Designing a minibinder against a lipoprotein

Target lipoprotein: MKKFCLLLLAFSVNTFANTDKWNGTYHYYSSEELPGGNVVTIEFILTLTPKKCEYSIAGFQVDKSYICKVKEKNNELYFFKVQSGEKLGKVIFKKGKYYLYSDEVLDSKDNLFFKDKQ

Starting minibinder, 74 residues: SEELRQLLASAEALVREVDAGDFSRYIKDEVKAIRNFARHALREVEEEGGEVDPEVVAKHQRAAEQNRRLIDAQ

The two are predicted to dock like this:
Amino acid sequence: MKKFCLLLLAFSVNTFANTDKWNGTYHYYSSEELPGGNVVTIEFILTLTPKKCEYSIAGFQVDKSYICKVKEKNNELYFFKVQSGEKLGKVIFKKGKYYLYSDEVLDSKDNLFFKDKQ
Amino acid sequence: SEELRQLLASAEALVREVDAGDFSRYIKDEVKAIRNFARHALREVEEEGGEVDPEVVAKHQRAAEQNRRLIDAQ
Repeated sequence: MKKFCLLLLAFSVNTFANTDKWNGTYHYYSSEELPGGNVVTIEFILTLTPKKCEYSIAGFQVDKSYICKVKEKNNELYFFKVQSGEKLGKVIFKKGKYYLYSDEVLDSKDNLFFKDKQ
Repeated sequence: SEELRQLLASAEALVREVDAGDFSRYIKDEVKAIRNFARHALREVEEEGGEVDPEVVAKHQRAAEQNRRLIDAQ
């Protein structure tokens, strides 16, 4: 009985730690060459707390922000516009790093989503 | 990484110049994004034991060079 209860607590601790890994502020930097040779940079910011999800996009001719809601599935975090339910993107946690995937982000070898410390 | 340190120094200089001048919001936002990239990328490489795609670094270096030319041309 006592040994079995200790094993259950260990599983609970691991589950809780995985849930907390998403909270924080994340930055992605897109830098793309347009037709004609101009290079533009766009910053994508996701802010997650237990009470808030906010996603903003700022840079070349864009300034948008969304209040969002999240859904975790299989170690991936999906985020959606609150009002419409439209998918904004997802965050993948892999080998201790975070990666952003969104329709407004072109595929690259490294979609590294920089998470702020603390 | 000396490459990322040089990019950060260049981008910080661009930010100071555009903040002191009368530049469009587009240019201001662009140089700040480059600085923020360089800061995060340098931390990733030197403090987190990670890597940043060299192609992504090169794109940001080109963006910094383009903005330097725009700012100098007024």

The site lies mostly on the target's strands and neighboring loops. It offers aromatic and aliphatic surface at Y29, V39, F60 and F114, among charged residues such as E43, K97 and K117. The binder meets it mainly through helices 2 and 3. All structures and binding outcomes here are computed predictions, not measurements. Each variant is made from the running best, initially the starting design, and compared with it.

In binder helix 2, H40 lies against target H27, Y29 and F114 and hydrogen-bonds to that tyrosine. Binder A41 grazes target F114, and binder E48 bonds to target K97 and K117. What do H40N, A41K and E48D do together?

Result: Predicted binding is greatly reduced, and no reliable pose emerges. Losing the histidine ring may matter, but the three effects cannot be separated.

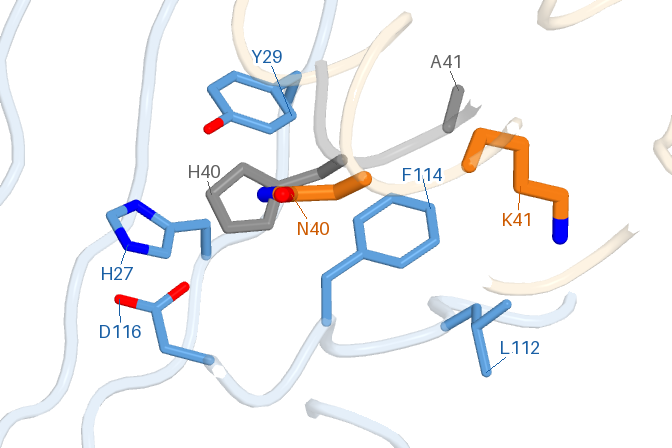
H40N and A41K near target H27, Y29 and F114, with old side chains gray, new ones orange and target residues blue. Here and below, any dashes link polar atoms that lie close in one sampled model; the text counts only contacts that most of the models share.

Binder H60, in helix 3, rests on target Y29. How does H60Y fare?

Result: Predicted binding is improved, making this the running best. The tyrosine keeps that contact, reaches target S31 and T41, and hydrogen-bonds to the backbone of target S30. Its longer reach may help here, although contacts also change along helix 2.

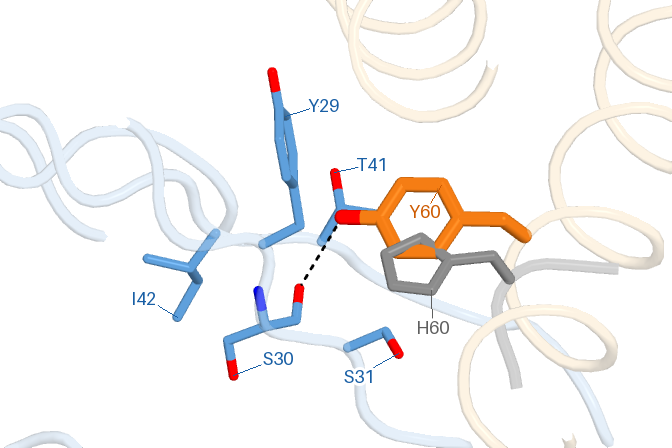
H60Y beside target Y29, S30, S31 and T41.

In helix 2, binder R43 touches target K117, while binder E44 forms a salt bridge with target K97 and contacts L112 and F114. Binder V56, in helix 3, brushes target Y29. What follows from R43H, E44K and V56M?

Result: Predicted binding is sharply reduced, leaving the binder's placement uncertain. A lysine facing target K97 could turn attraction into repulsion, though the other substitutions may contribute.

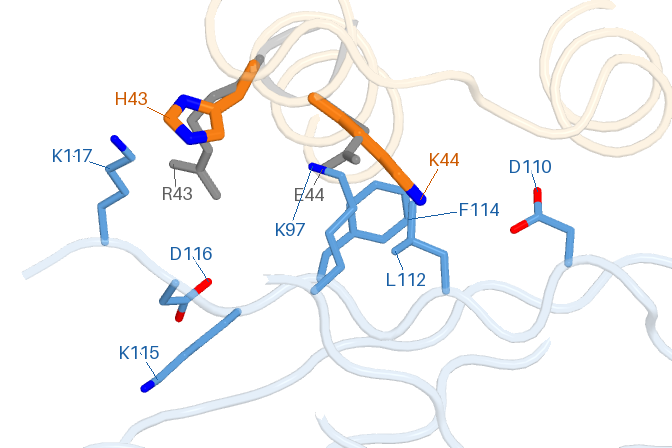
E44K and R43H laid onto the earlier pose, near target K97, F114 and K117.

Binder D29, in helix 2, has no steady contact with the target. Does D29Y make a difference?

Result: This variant improves predicted binding and becomes the running best, carrying H60Y with it. Binder Y29 settles against target A58, G59 and D63 and hydrogen-bonds to D63, which also gains a salt bridge from binder R25. The ring probably covers unused surface while replacing a negative charge poorly suited to an acidic neighbor.

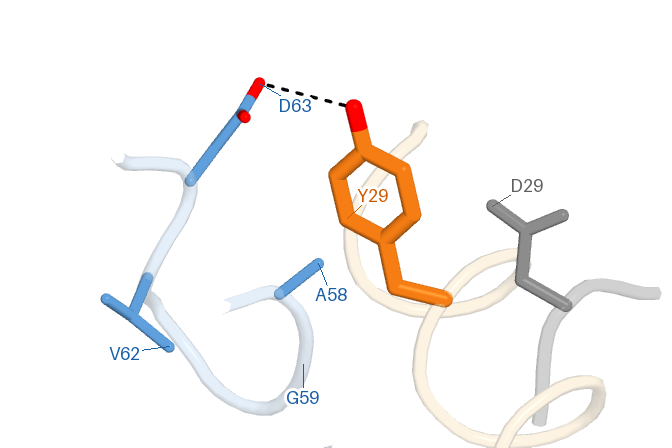
D29Y with target A58, G59, V62 and D63.

Binder N36, in helix 2, hydrogen-bonds to target Y29 and E43. In helix 3, binder A63 touches target V39, and binder Q66 bonds to the backbone of target G37 and V39. What happens with N36L, A63L and Q66N?

Result: No dependable pose is found, and predicted binding is greatly reduced. Leucine's side chain cannot hydrogen-bond, extra bulk may crowd position 63, and asparagine has less reach than glutamine. Any of these could be responsible.

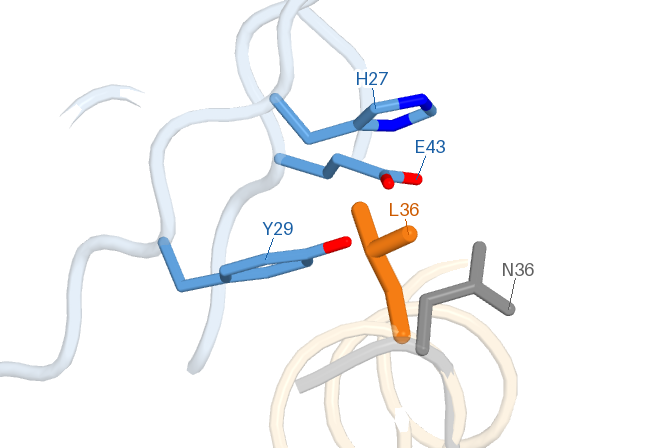
N36L laid onto the earlier pose, near target H27, Y29 and E43.

In the running best, V56 in helix 3 makes no lasting target contact. What does V56A do?

Result: Predicted binding is essentially unchanged, and the substitution is not kept. Alanine also lacks a steady contact, suggesting that the interface depends little on this side chain.

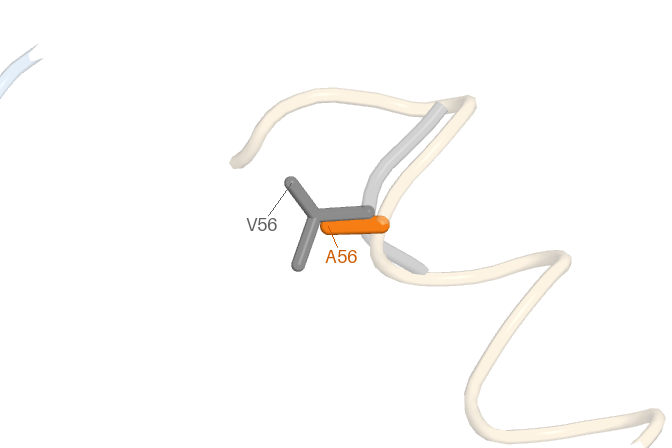
V56A, with no target residue close enough to draw.

In helix 2, binder Y26 lies on target Q61 and V62, and binder R43 on target K117. Binder K59, in helix 3, touches target S31. How do Y26H, R43S and K59E compare?

Result: Predicted binding is much reduced. Binder S43 and E59 hydrogen-bond to target K117 and S31 respectively, but binder H26 has no steady contact and binder Y29 loses packing and its hydrogen bond. The new bonds seem not to make up for lost aromatic contacts around the target loop.

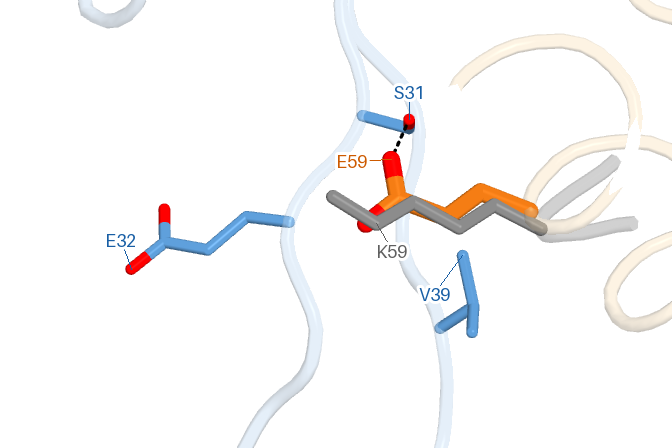
K59E beside target S31, E32 and V39.

Binder E44 pairs with target K97 and lies against the target's hydrophobic L112 and F114. What is the effect of E44L?

Result: Predicted binding is greatly reduced, and the pose shifts. Of those partners, leucine retains only F114. The salt bridge apparently offers more here than added hydrophobicity.

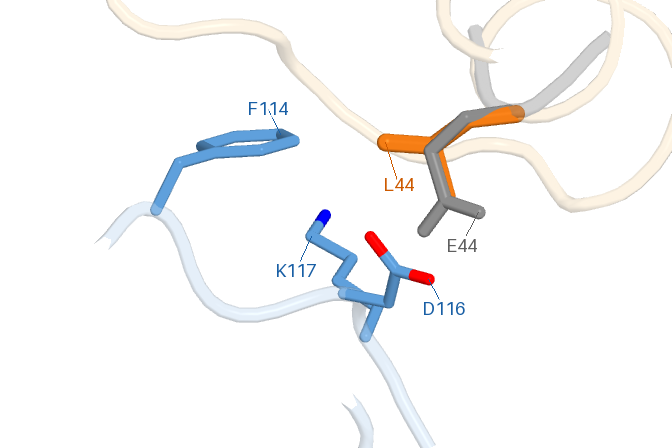
E44L near target F114, D116 and K117, with the old binder laid onto the new pose.

Binder N36 and H40 both hydrogen-bond to target Y29, and also to target E43 and D116 respectively. Binder A63 sits on target V39. What comes of N36V, H40F and A63L?

Result: There is a large reduction in predicted binding, with no trustworthy pose. Valine and phenylalanine roughly preserve shape but lack polar groups, so lost hydrogen bonds are a plausible cause, as is crowding at position 63.

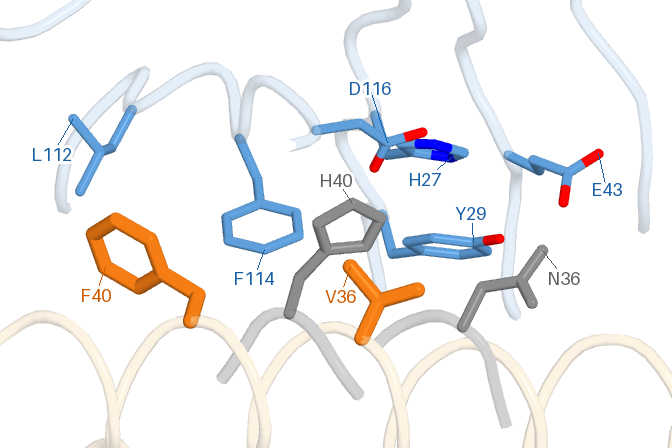
H40F and N36V with target H27, Y29, E43, F114 and D116.

Binder N36 nestles against target Y29 and E43. How does the design respond to N36W alone?

Result: Predicted binding is strongly reduced. In a shifted pose, tryptophan touches target H27, Y28, Y29 and F114 and bonds to the H27 backbone, while binder R25 and Y26 lose their partners. The large ring appears to make its contacts at the expense of the fit elsewhere.

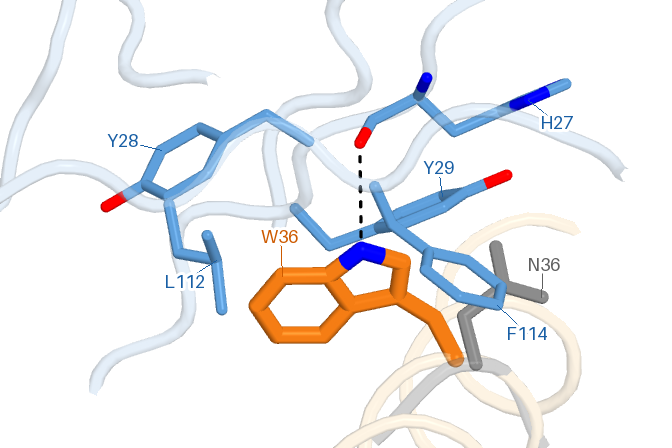
N36W near target H27, Y28, Y29 and F114, with the old binder laid onto the new pose.

Binder E44 makes its salt bridge with target K97 from helix 2. What does E44R bring?

Result: This substitution greatly reduces predicted binding. The binder moves, and arginine finds no steady partner. Together with the leucine and lysine variants, this suggests that the position needs a negative charge to complement the target's lysines.

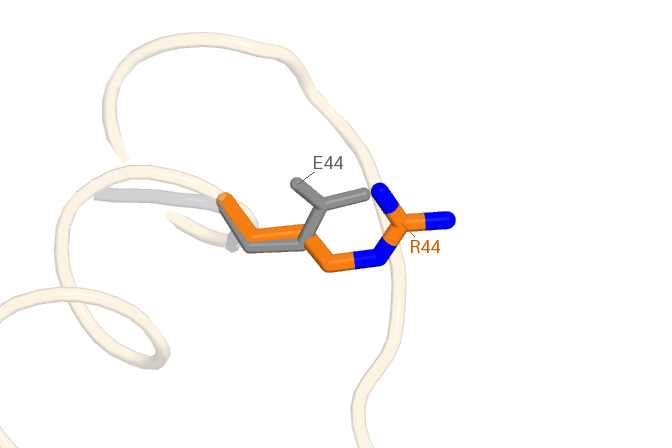
E44R, with the old binder laid onto the new pose and no target residue close enough to draw.

Binder Y29 covers target A58, G59 and D63, with a hydrogen bond to D63. Where does Y29Q leave the design?

Result: Predicted binding is reduced. Glutamine keeps the hydrogen bond and touches target A58 and D63, but misses G59. The tyrosine's advantage therefore probably includes its broad ring.

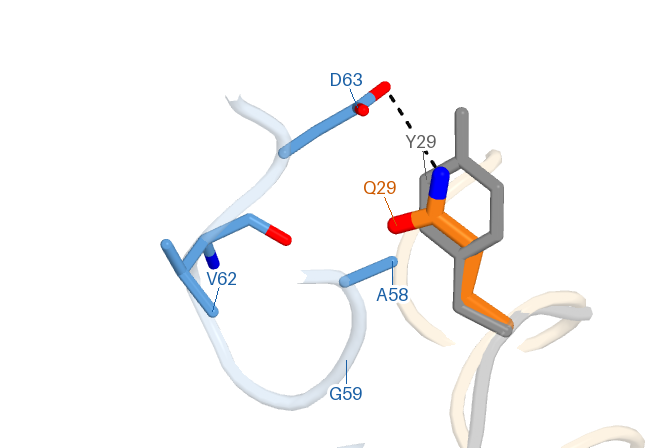
Y29Q beside target A58, G59, V62 and D63.

Binder A41, within helix 2, only skims target F114. What happens with A41P?

Result: Predicted binding is greatly reduced. Proline does pack against target F114, but binder N36, E44 and K59 each lose an interaction. Lacking the backbone hydrogen that a helix uses for bonding, proline may distort the helix.

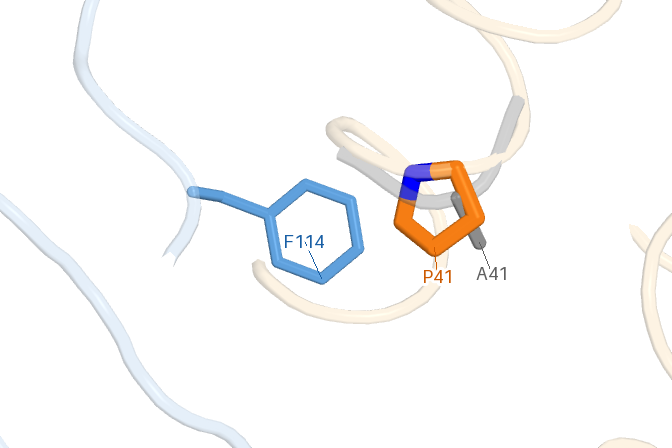
A41P next to target F114.

Binder R62, in helix 3, forms a salt bridge with target E33 and leans on target V39. How does R62Q perform?

Result: The binder cannot be placed reliably, and predicted binding is sharply reduced. Glutamine is shorter and neutral, so loss of the charge pair is the likely cause.

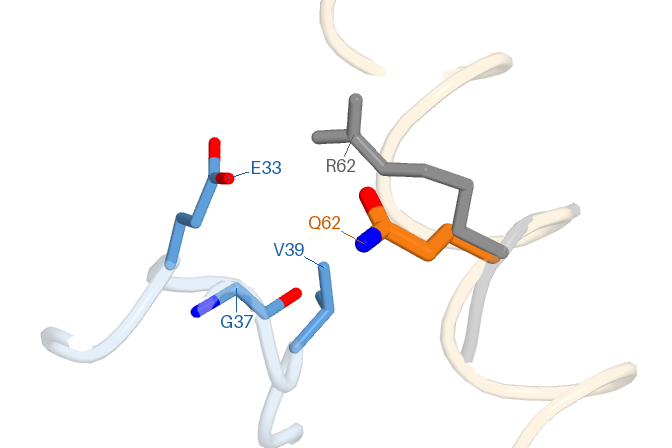
R62Q laid onto the earlier pose, near target E33, G37 and V39.

Binder A63 meets target V39 from helix 3. What does A63V change?

Result: Predicted binding is reduced. Valine touches both target V39 and T41, but binder E30 loses a hydrogen bond to T41 and its packing against target G59 and F60. The branched side chain may hinder close seating of the helices.

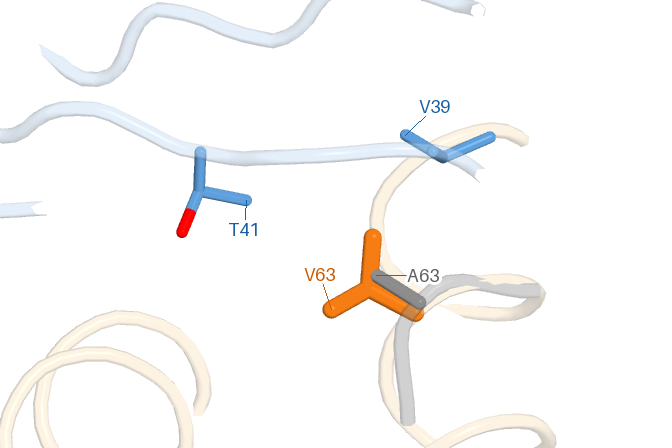
A63V with target V39 and T41.

Binder F37, in helix 2, rests against target Y29. What is the effect of F37T?

Result: Predicted binding is greatly reduced, and the binder has no well-defined position on the target. Threonine is smaller, polar and less suited to a helix, so it probably cannot replace the ring's packing against the target tyrosine.

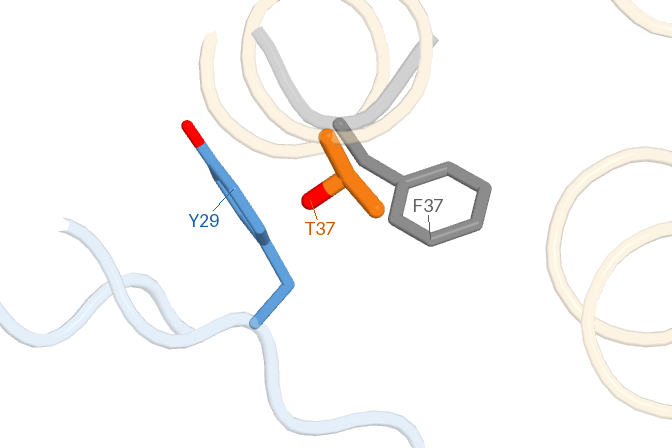
F37T laid onto the earlier pose, near target Y29.

Binder R62 combines a charge pair at target E33 with packing at target V39. What about R62Y?

Result: A large reduction in predicted binding follows. Tyrosine still contacts target V39 and hydrogen-bonds to the backbone of target G37, but cannot form the salt bridge. As with glutamine, the missing charge seems the best explanation.

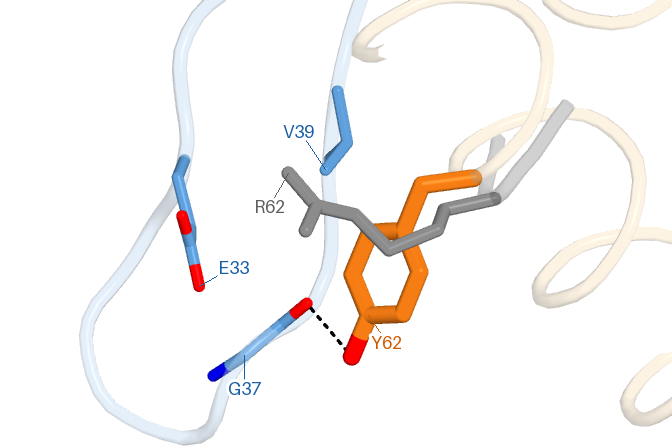
R62Y beside target E33, G37 and V39.

Binder E48, in helix 2, now makes only glancing contact with target K97 and K117. Does E48V matter?

Result: Predicted binding is about the same, and the running best stays. Valine just brushes target K97, and binder E44 loses contact with target L112. Charge seems dispensable at position 48 in this design.

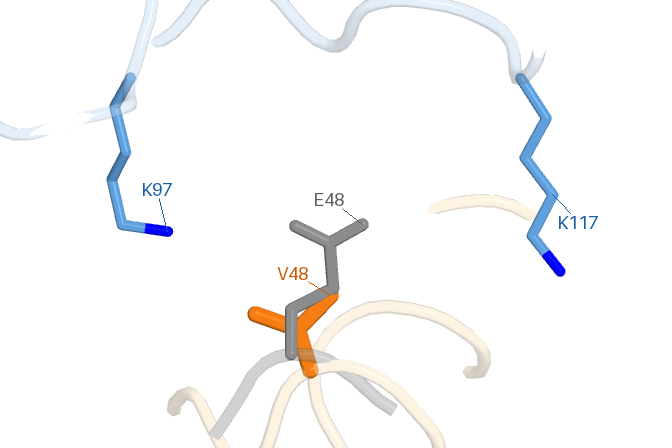
E48V near target K97 and K117.

Binder A13, in helix 1, and V56 have no steady target contacts. Binder Y60 touches target S31 and T41 and bonds to the backbone of target S30. What is the outcome of A13S, V56A and Y60H?

Result: Predicted binding is improved, and this variant becomes the running best. Binder H60 rests on target Y29 and S31, binder A56 grazes S31, and binder S13 makes no steady contact. Binder V52 now reaches target F114. The contacts do not clearly explain the gain. V56A alone was neutral and histidine was earlier less favored than tyrosine, so the effects may depend on one another or on the surrounding sequence.

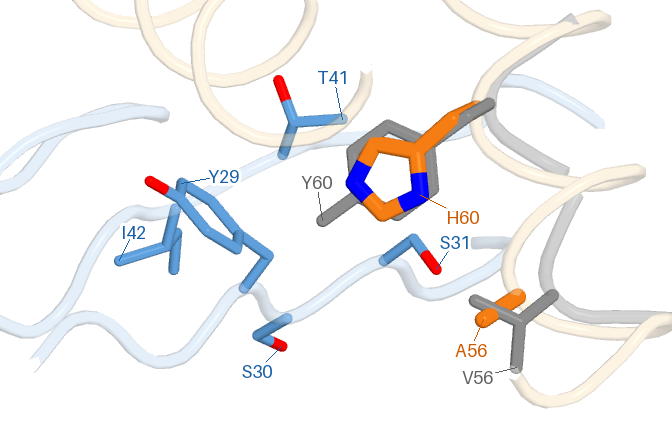
Y60H and V56A with target Y29, S30, S31 and T41.

That variant is the overall best, with predicted binding greatly improved over the start. It carries A13S, D29Y and V56A, with position 60 back to histidine.

Final design: SEELRQLLASAESLVREVDAGDFSRYIKYEVKAIRNFARHALREVEEEGGEVDPEAVAKHQRAAEQNRRLIDAQ

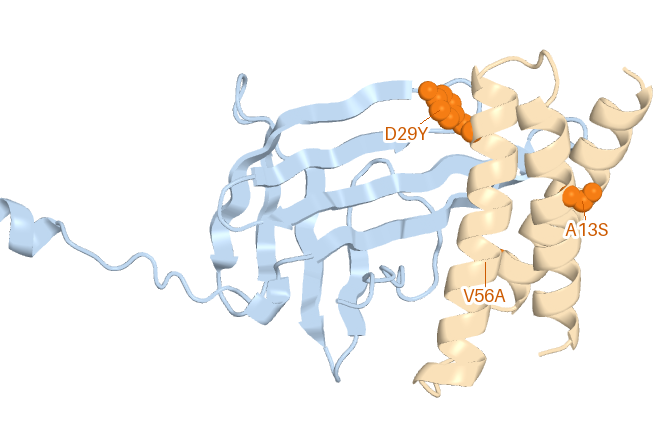
The final complex, with the target pale blue, the binder pale orange and side chains that differ from the start as orange spheres.

On binder helix 2, the predictions favor tyrosine at 29, covering target A58 and G59 and bonding to D63. It is the only retained substitution shown to improve predicted binding by itself. They also favor glutamate at 44 facing target K97, a compact polar residue at 36 beside target E43, and an aromatic ring at 37 against target Y29. Binder Y26 and H40 look worth keeping, although they were changed only in combinations.

On helix 3, the predictions favor arginine at 62 opposite target E33 and a small alanine at 63 against target V39. Histidine or tyrosine can serve at 60, depending on context, and binder positions 48 and 56 appear more tolerant. The changes to avoid are removing the charges at 44 and 62, adding bulk at 36 or 63, and placing proline within helix 2. A new local contact is often a poor trade if it loosens the rest of the modelled interface.